Substitutions in a nanobody directed against UPF0342 protein LVIS_1488

The target was UPF0342 protein LVIS_1488 from Lactobacillaceae, represented by this sequence: MADKMQALGAQLTQALQETDEFKALKAAFATMKEDDATYKLFKRFQQIQMDLQQKQMAGQQVTDDEMSRARDVADQVAKIEAVKTLMDAERGVNALLNQLNQTITQPIQDIYAG

The starting nanobody, numbered sequentially rather than by an antibody scheme, was: QLQLQESGPGLVKPSETLSLTCTVSGGSINSWGNYWGWIRQPPGKGLEWIGHIYNVENTDYNPSLENRVTISVDTSKNQFSLKLSSVTAADTAVYYCAREKLLIIPLIHRGQGTLVTVSS

Predicted structure:
Amino acid sequence: MADKMQALGAQLTQALQETDEFKALKAAFATMKEDDATYKLFKRFQQIQMDLQQKQMAGQQVTDDEMSRARDVADQVAKIEAVKTLMDAERGVNALLNQLNQTITQPIQDIYAG
Amino acid sequence: QLQLQESGPGLVKPSETLSLTCTVSGGSINSWGNYWGWIRQPPGKGLEWIGHIYNVENTDYNPSLENRVTISVDTSKNQFSLKLSSVTAADTAVYYCAREKLLIIPLIHRGQGTLVTVSS
């Protein structure tokens, strides 16, 4: 039984990669990466997330200056058209995953519905 | 643990303003990297993204709705809200509030949803 679920999971991973939603995400990321300035800003955005998450986990406070700079980077990256396309693609993949999750979990919900 | 709870009237008259509030618990609405959004699902149809707010006041809206939508944050109550003006029966849907982690991971955490019916 567990082996069958793992095999179906592997098939599902391959099927995901064949969807228009996944292809759009991959293409949007590749396009963003082609512009060096945009890609560097995106990586700075990612680094800020890791730094702030580490402070939160360590119980350290984020200074007002740190938060102001973080918000400036978030605003700058979100205004770039290639990044907006990437965000749209992310929502497409998420919608697909939500539909899949609803399908998979419906029998569990049916048990509790009686 | 992050939790989102929608609240507001379940029945709205045509031409009036639909108003919903999302209360965030288990995390700060000011935390970095979060986009606080609204999505809806009309009966028998797919999910439709309405818009989101980030950095307290920066908004992006679905172009098909942008003339009627306002999303705002009340940091003192750890809440964000949706106002959709001039509603019609086409706006009847289950409305969800959501935390989006765009550009970090493609995961969206949403509330349980609330049905809003537009009817005379």

All structures and binding outcomes described here were predicted by computer, and none was measured.

The first candidate, p.Ile108Gly, removed a side chain in the nanobody's CDR3 loop that rested against target Asn94. According to the model, it decreased binding. No reliable pose was obtained, so lost packing and a looser loop were only possible explanations. The starting sequence remained the working design, which was replaced only when a candidate improved on it.

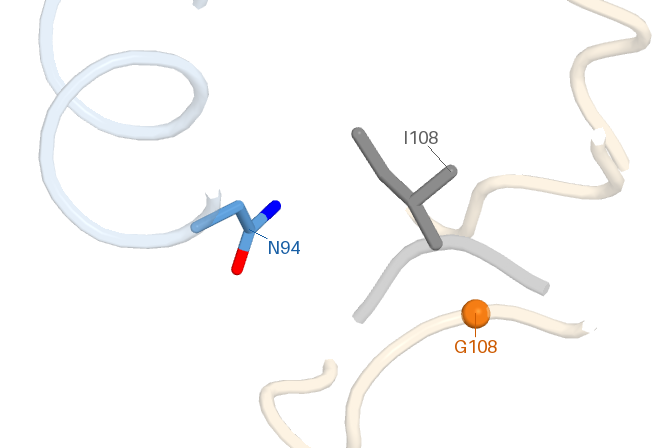
Close-up of p.Ile108Gly and target Asn94, with the old side chain in gray, the new residue in orange and the target in blue. The close-ups each come from a single predicted structure, whose polar contacts are dashed; the discussion ignores those that don't recur across predictions.

In CDR1, p.Tyr35Met replaced a ring that lay against target Met87. Computed binding was about level with the working design, and the substitution was not kept. Methionine still touched Met87, which may have sufficed here. Elsewhere, binder Leu102 gained contact with target Ala74, while binder Leu103 lost its backbone hydrogen bond to target Glu90.

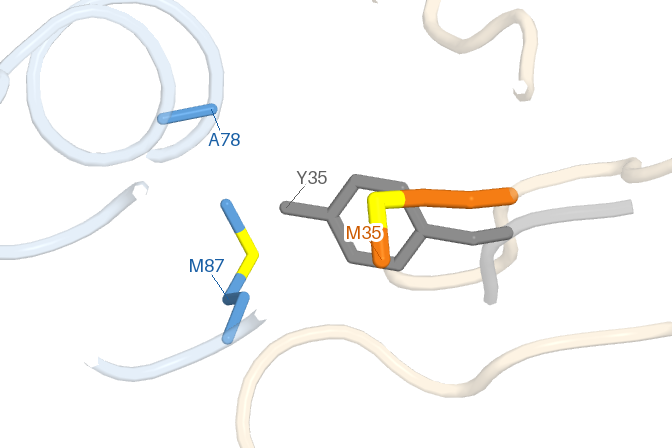
The p.Tyr35Met substitution with target Ala78 and Met87.

The substitution p.Glu100Asp shortened the CDR3 side chain that formed a salt bridge with target Arg91. Predicted binding was weaker, and the binder's placement was uncertain. Because aspartate retains the charge, the salt bridge probably depended on glutamate's reach as well.

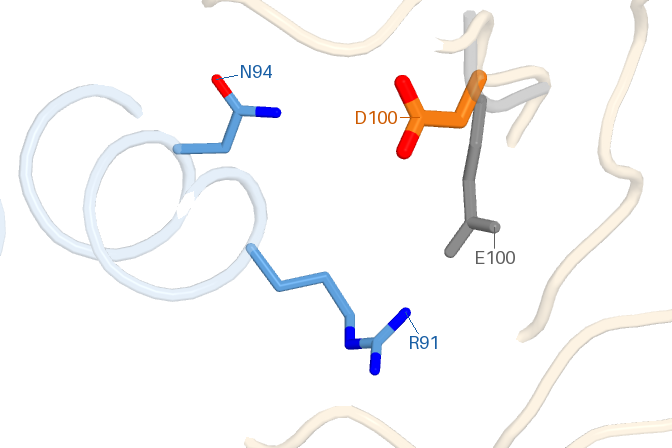
The p.Glu100Asp substitution with target Arg91 and Asn94.

Next, p.Trp32Asn altered a CDR1 residue that contacted target Phe45, Ile48, Gln49, Leu52, Ala70 and Ala74 and hydrogen-bonded to Gln49. The variant's modelled affinity decreased, with no dependable pose. A small amide presumably could not cover this broad, mostly nonpolar surface.

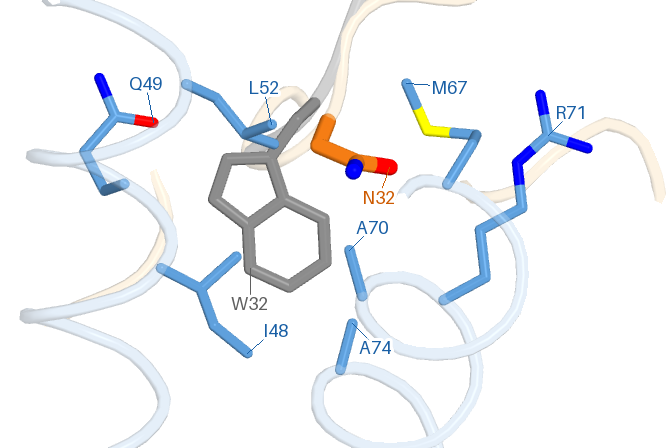
The p.Trp32Asn variant laid onto the working design's pose, with target Ile48, Gln49, Leu52, Met67, Ala70, Arg71 and Ala74.

With p.Trp32Asp, the same tryptophan gave way to an acid. The model indicated a large decrease in binding and left the complex unresolved. Beyond the loss of the ring, burying a charge among nonpolar groups may explain why aspartate fared worse than asparagine.

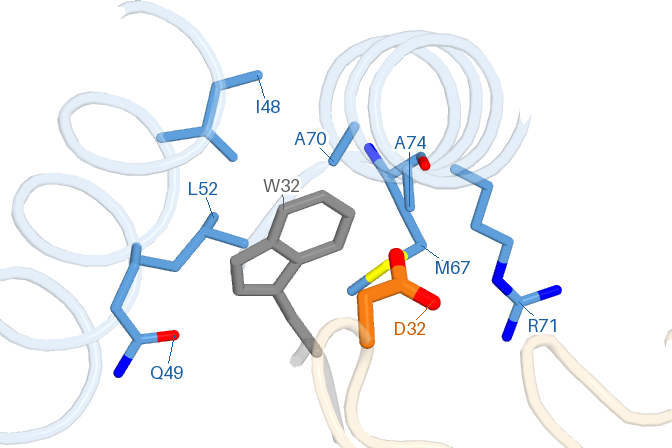
The p.Trp32Asp variant overlaid near target Ile48, Gln49, Leu52, Met67, Ala70, Arg71 and Ala74.

The candidate p.Glu100Arg reversed the charge of the residue paired with target Arg91. The computed effect on binding was negative. Its contacts could not be assigned, but the substitution would be expected to turn an attraction into a repulsion.

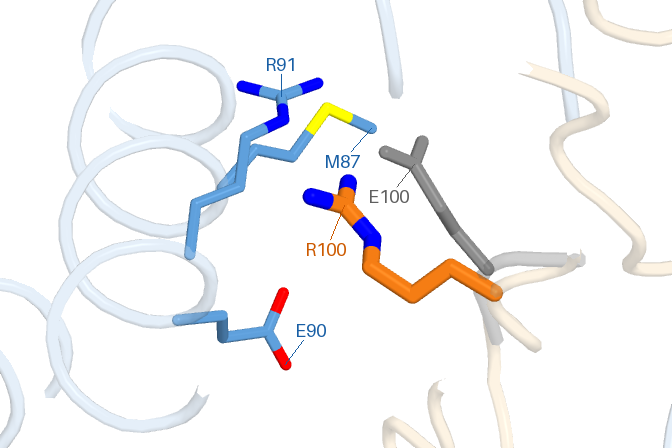
The p.Glu100Arg variant overlaid near target Met87, Glu90 and Arg91.

In CDR2, p.Val56Gly removed a side chain that only grazed target Arg71. Binding was predicted to be weaker, without a settled pose. So slight a contact did not explain the result, although valine may have helped to shape the loop.

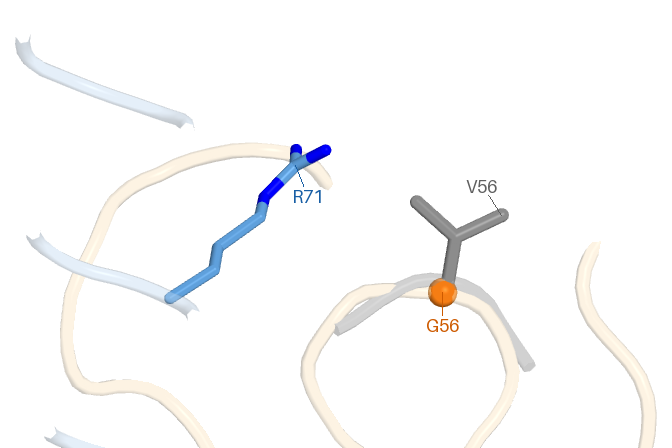
The p.Val56Gly substitution with target Arg71.

The substitution p.Ile104Leu moved the branch point of a CDR3 side chain lying against target Phe45 and Gln49. Predicted affinity fell, and the binder could not be placed reliably. Since the two residues are alike in size and hydrophobicity, shape probably mattered.

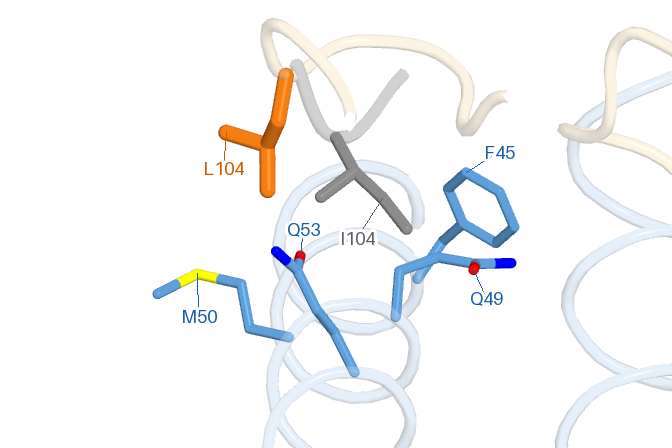
The p.Ile104Leu substitution with target Phe45, Gln49, Met50 and Gln53.

Nearby, p.Lys101Tyr replaced a lysine that had no persistent contact with the target. In the model, it greatly decreased binding and gave no trustworthy pose. The contacts offered no explanation, though the ring or the lost charge might have disturbed CDR3.

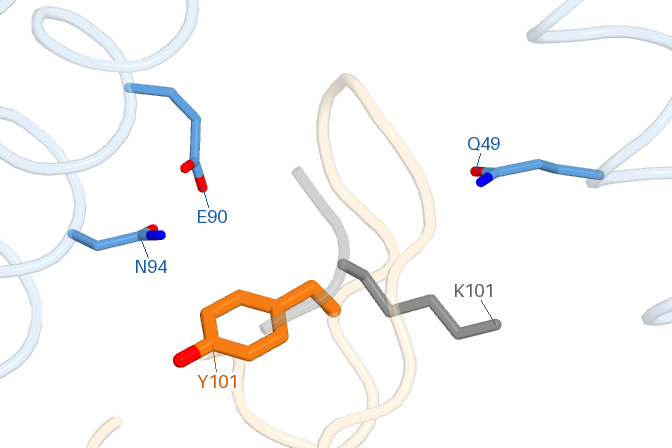
The p.Lys101Tyr substitution with target Gln49, Glu90 and Asn94.

The candidate p.Leu103Gly removed a CDR3 side chain seated among target Phe42, Phe45, Val83, Leu86 and Met87, at a position whose backbone bonded to target Glu90. The computed effect on binding was strongly positive, and this became the working design. Gly103 kept the hydrogen bond, and binder Leu102 now touched all five residues that Leu103 had covered. Binder Ile105 gained contact with target Asn94, whereas binder His52 lost its hydrogen bond to target Arg91 and binder Asn55 its packing against target Arg71. Glycine probably let the loop rearrange so that the neighbouring leucine filled the hydrophobic patch more comfortably.

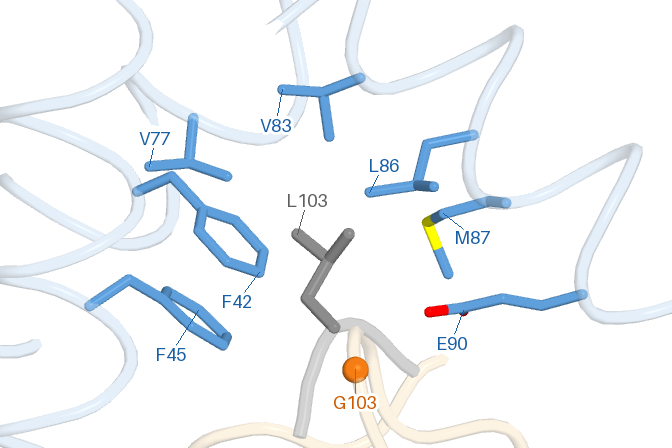
The p.Leu103Gly substitution with target Phe42, Phe45, Val77, Val83, Leu86, Met87 and Glu90.

On this background, p.Glu100Ser put a small hydroxyl side chain in place of the acidic partner of target Arg91. Modelled binding was much weaker, and no clear pose emerged. The salt bridge apparently remained important in the altered loop.

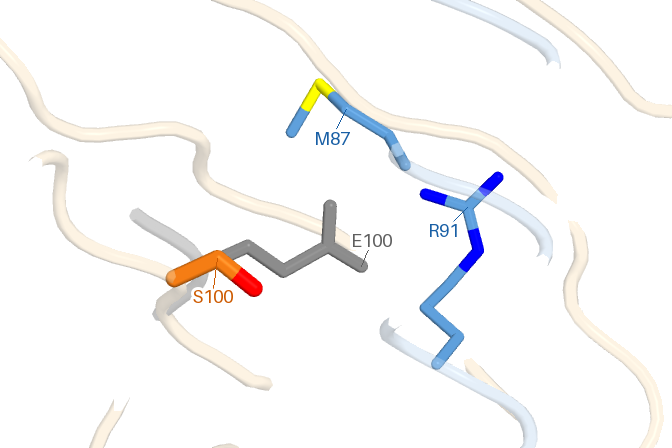
The p.Glu100Ser variant overlaid near target Met87 and Arg91.

The substitution p.Leu102Gly removed the leucine now contacting target Phe42, Phe45, Val83, Leu86 and Met87. Predicted affinity dropped sharply, with no reliable complex. With glycine at both 102 and 103, the hydrophobic patch was probably left unfilled.

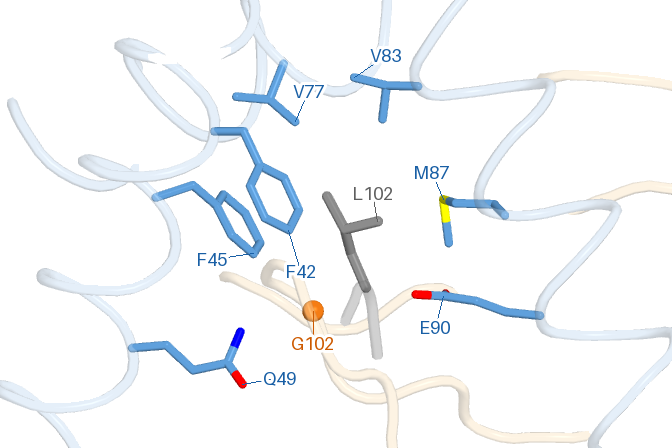
The p.Leu102Gly variant overlaid near target Phe42, Phe45, Gln49, Val77, Val83, Met87 and Glu90.

Then p.Ile108Gly was applied to the Gly103 design, in which the isoleucine touched target Asn94 and Asn98. According to the model, it increased binding, and it was carried forward. Gly108 formed a backbone hydrogen bond to target Asn98. Binder Asn55 regained its packing against target Arg71 and binder Leu102 reached target Val77, while binder Ile104 lost contact with target Gln49. Removing the side chain may have let the backbone approach the helix. Because the same substitution had been unfavorable in the starting design, its benefit seemed to depend on the loop arrangement allowed by Gly103.

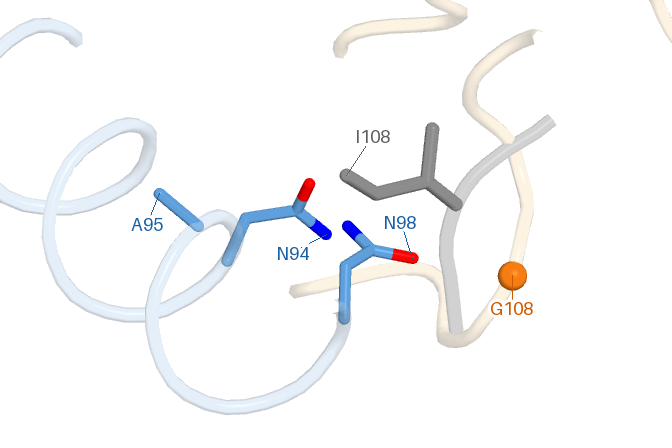
The p.Ile108Gly substitution with target Asn94, Ala95 and Asn98.

The candidate p.Tyr35Ile replaced a ring that by now lay against target Phe45, Ala78 and Met87 and hydrogen-bonded to the backbone of target Ala74. Against the working design, the computed outcome was negative for binding. Isoleucine only brushed Met87, probably because it lacked tyrosine's reach, and it had no hydroxyl for the hydrogen bond.

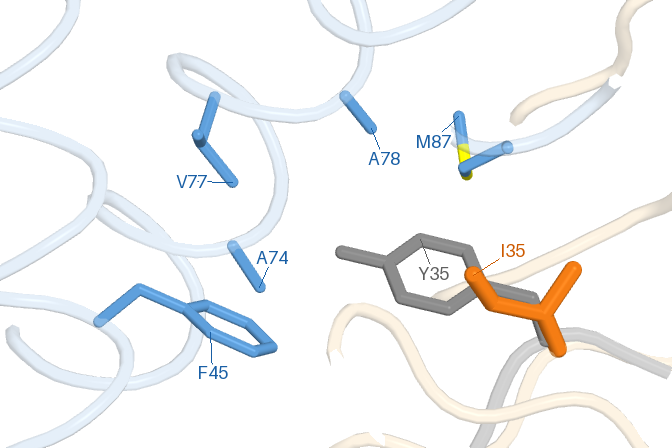
The p.Tyr35Ile substitution with target Phe45, Ala74, Val77, Ala78 and Met87.

In CDR2, p.Tyr54Asn changed a residue that rested on target Asp75 and Ala78 and hydrogen-bonded to Asp75. Predicted binding was far weaker, and the pose was uncertain. Asparagine can also donate hydrogen bonds, but it was probably too short to reproduce either interaction.

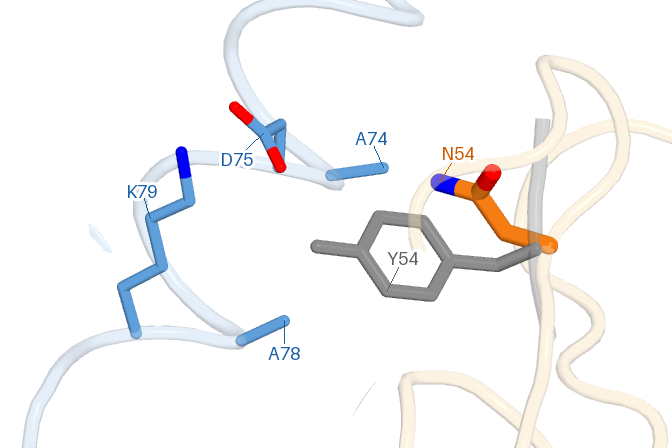
The p.Tyr54Asn variant overlaid near target Ala74, Asp75, Ala78 and Lys79.

With both glycines present, p.Glu100Ser replaced a glutamate that lay along target Arg91 as well as pairing with its charge. Modelled affinity decreased greatly, and no placement was dependable. Serine presumably supplied neither the packing nor the attraction.

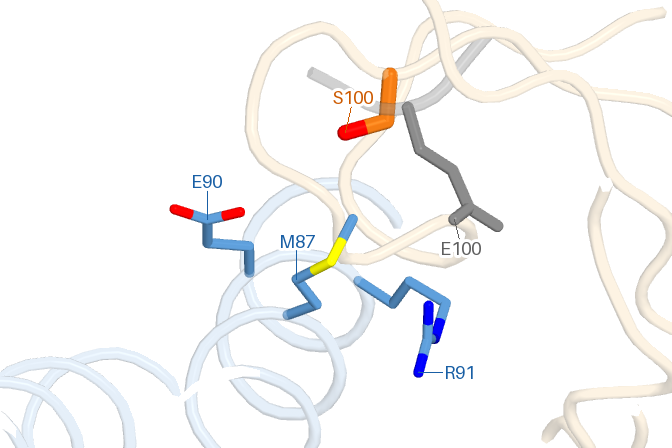
The p.Glu100Ser variant overlaid near target Met87, Glu90 and Arg91.

The substitution p.Gly108Glu added an acidic side chain where the backbone bonded to target Asn98. The model predicted a large loss of binding and could not settle on a pose. As isoleucine was also inferior to glycine on this background, a bulky side chain probably hindered close approach to the helix, and charge may have added to the cost.

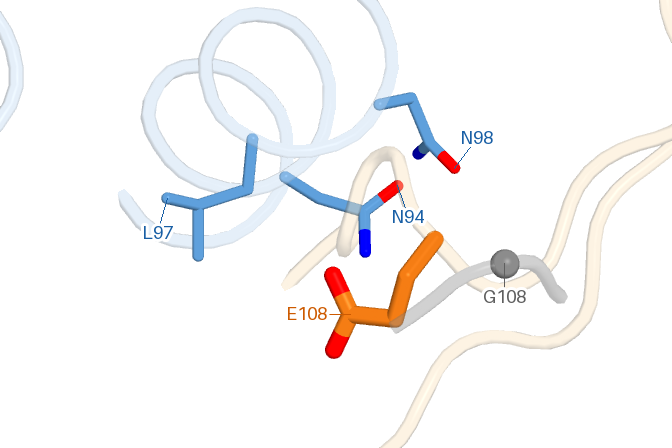
The p.Gly108Glu variant overlaid near target Asn94, Leu97 and Asn98.

The candidate p.Glu100Tyr exchanged the glutamate paired with target Arg91 for an aromatic residue. The computed effect on binding was strongly negative, leaving its contacts undefined. Aromatic rings can stack against arginine, but all the variants at this position suggested a need for a negative charge at glutamate's length.

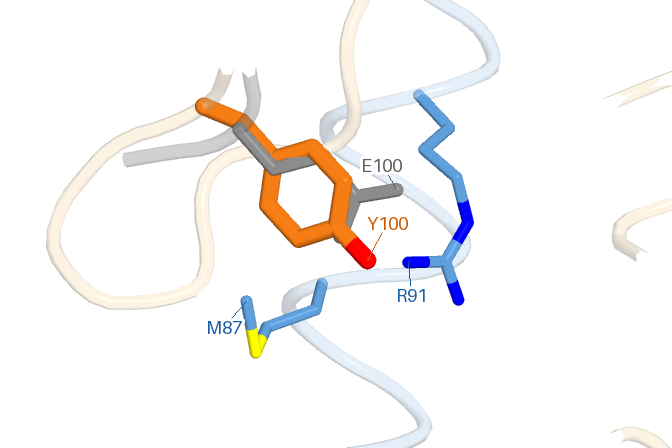
The p.Glu100Tyr variant overlaid near target Met87 and Arg91.

The best design overall was p.Leu103Gly+p.Ile108Gly, which had a confidently modelled interface and was predicted to bind far better than the starting nanobody. Its sequence was: QLQLQESGPGLVKPSETLSLTCTVSGGSINSWGNYWGWIRQPPGKGLEWIGHIYNVENTDYNPSLENRVTISVDTSKNQFSLKLSSVTAADTAVYYCAREKLGIIPLGHRGQGTLVTVSS

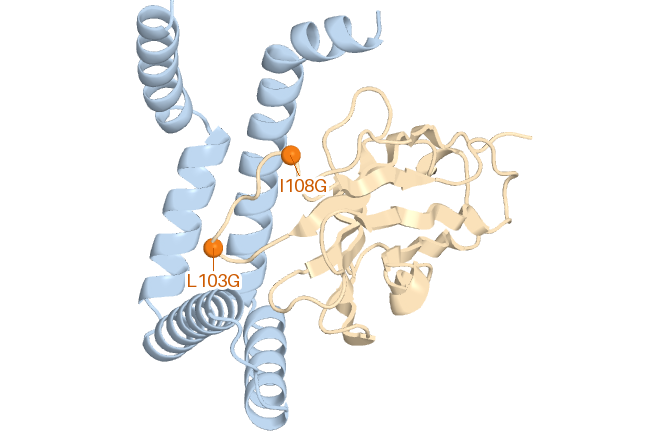
The whole final complex, with the target in pale blue, the binder in pale orange and the substituted positions 103 and 108 as orange spheres.

Taken together, the predictions favored a binder with two hydrophobic anchors on the target's helices. One was a large aromatic residue at 32, covering a surface that included target Phe45, Ile48, Leu52, Met67, Ala70 and Ala74. The other was leucine at 102, among target Phe42, Phe45, Val77, Val83 and Leu86. Around them, the model preferred glutamate at 100 for target Arg91, and tyrosines at 35 and 54, which combined packing with hydrogen bonds to target Ala74 and Asp75, respectively. Glycine at 103, and then at 108, suited a CDR3 whose backbone bonded to target Glu90, Asn94 and Asn98.

The predictions argued against small polar residues at 32 or 54, isoleucine at 35, loss of the side chain at 102, and shortening, neutralizing or reversing the acid at 100. Bulk at 108 was disfavored once Gly103 was present. In the starting design, Val56, Lys101 and Ile104 were each preferred to the single alternative tried, so sparse contacts did not mean that a position could be changed freely.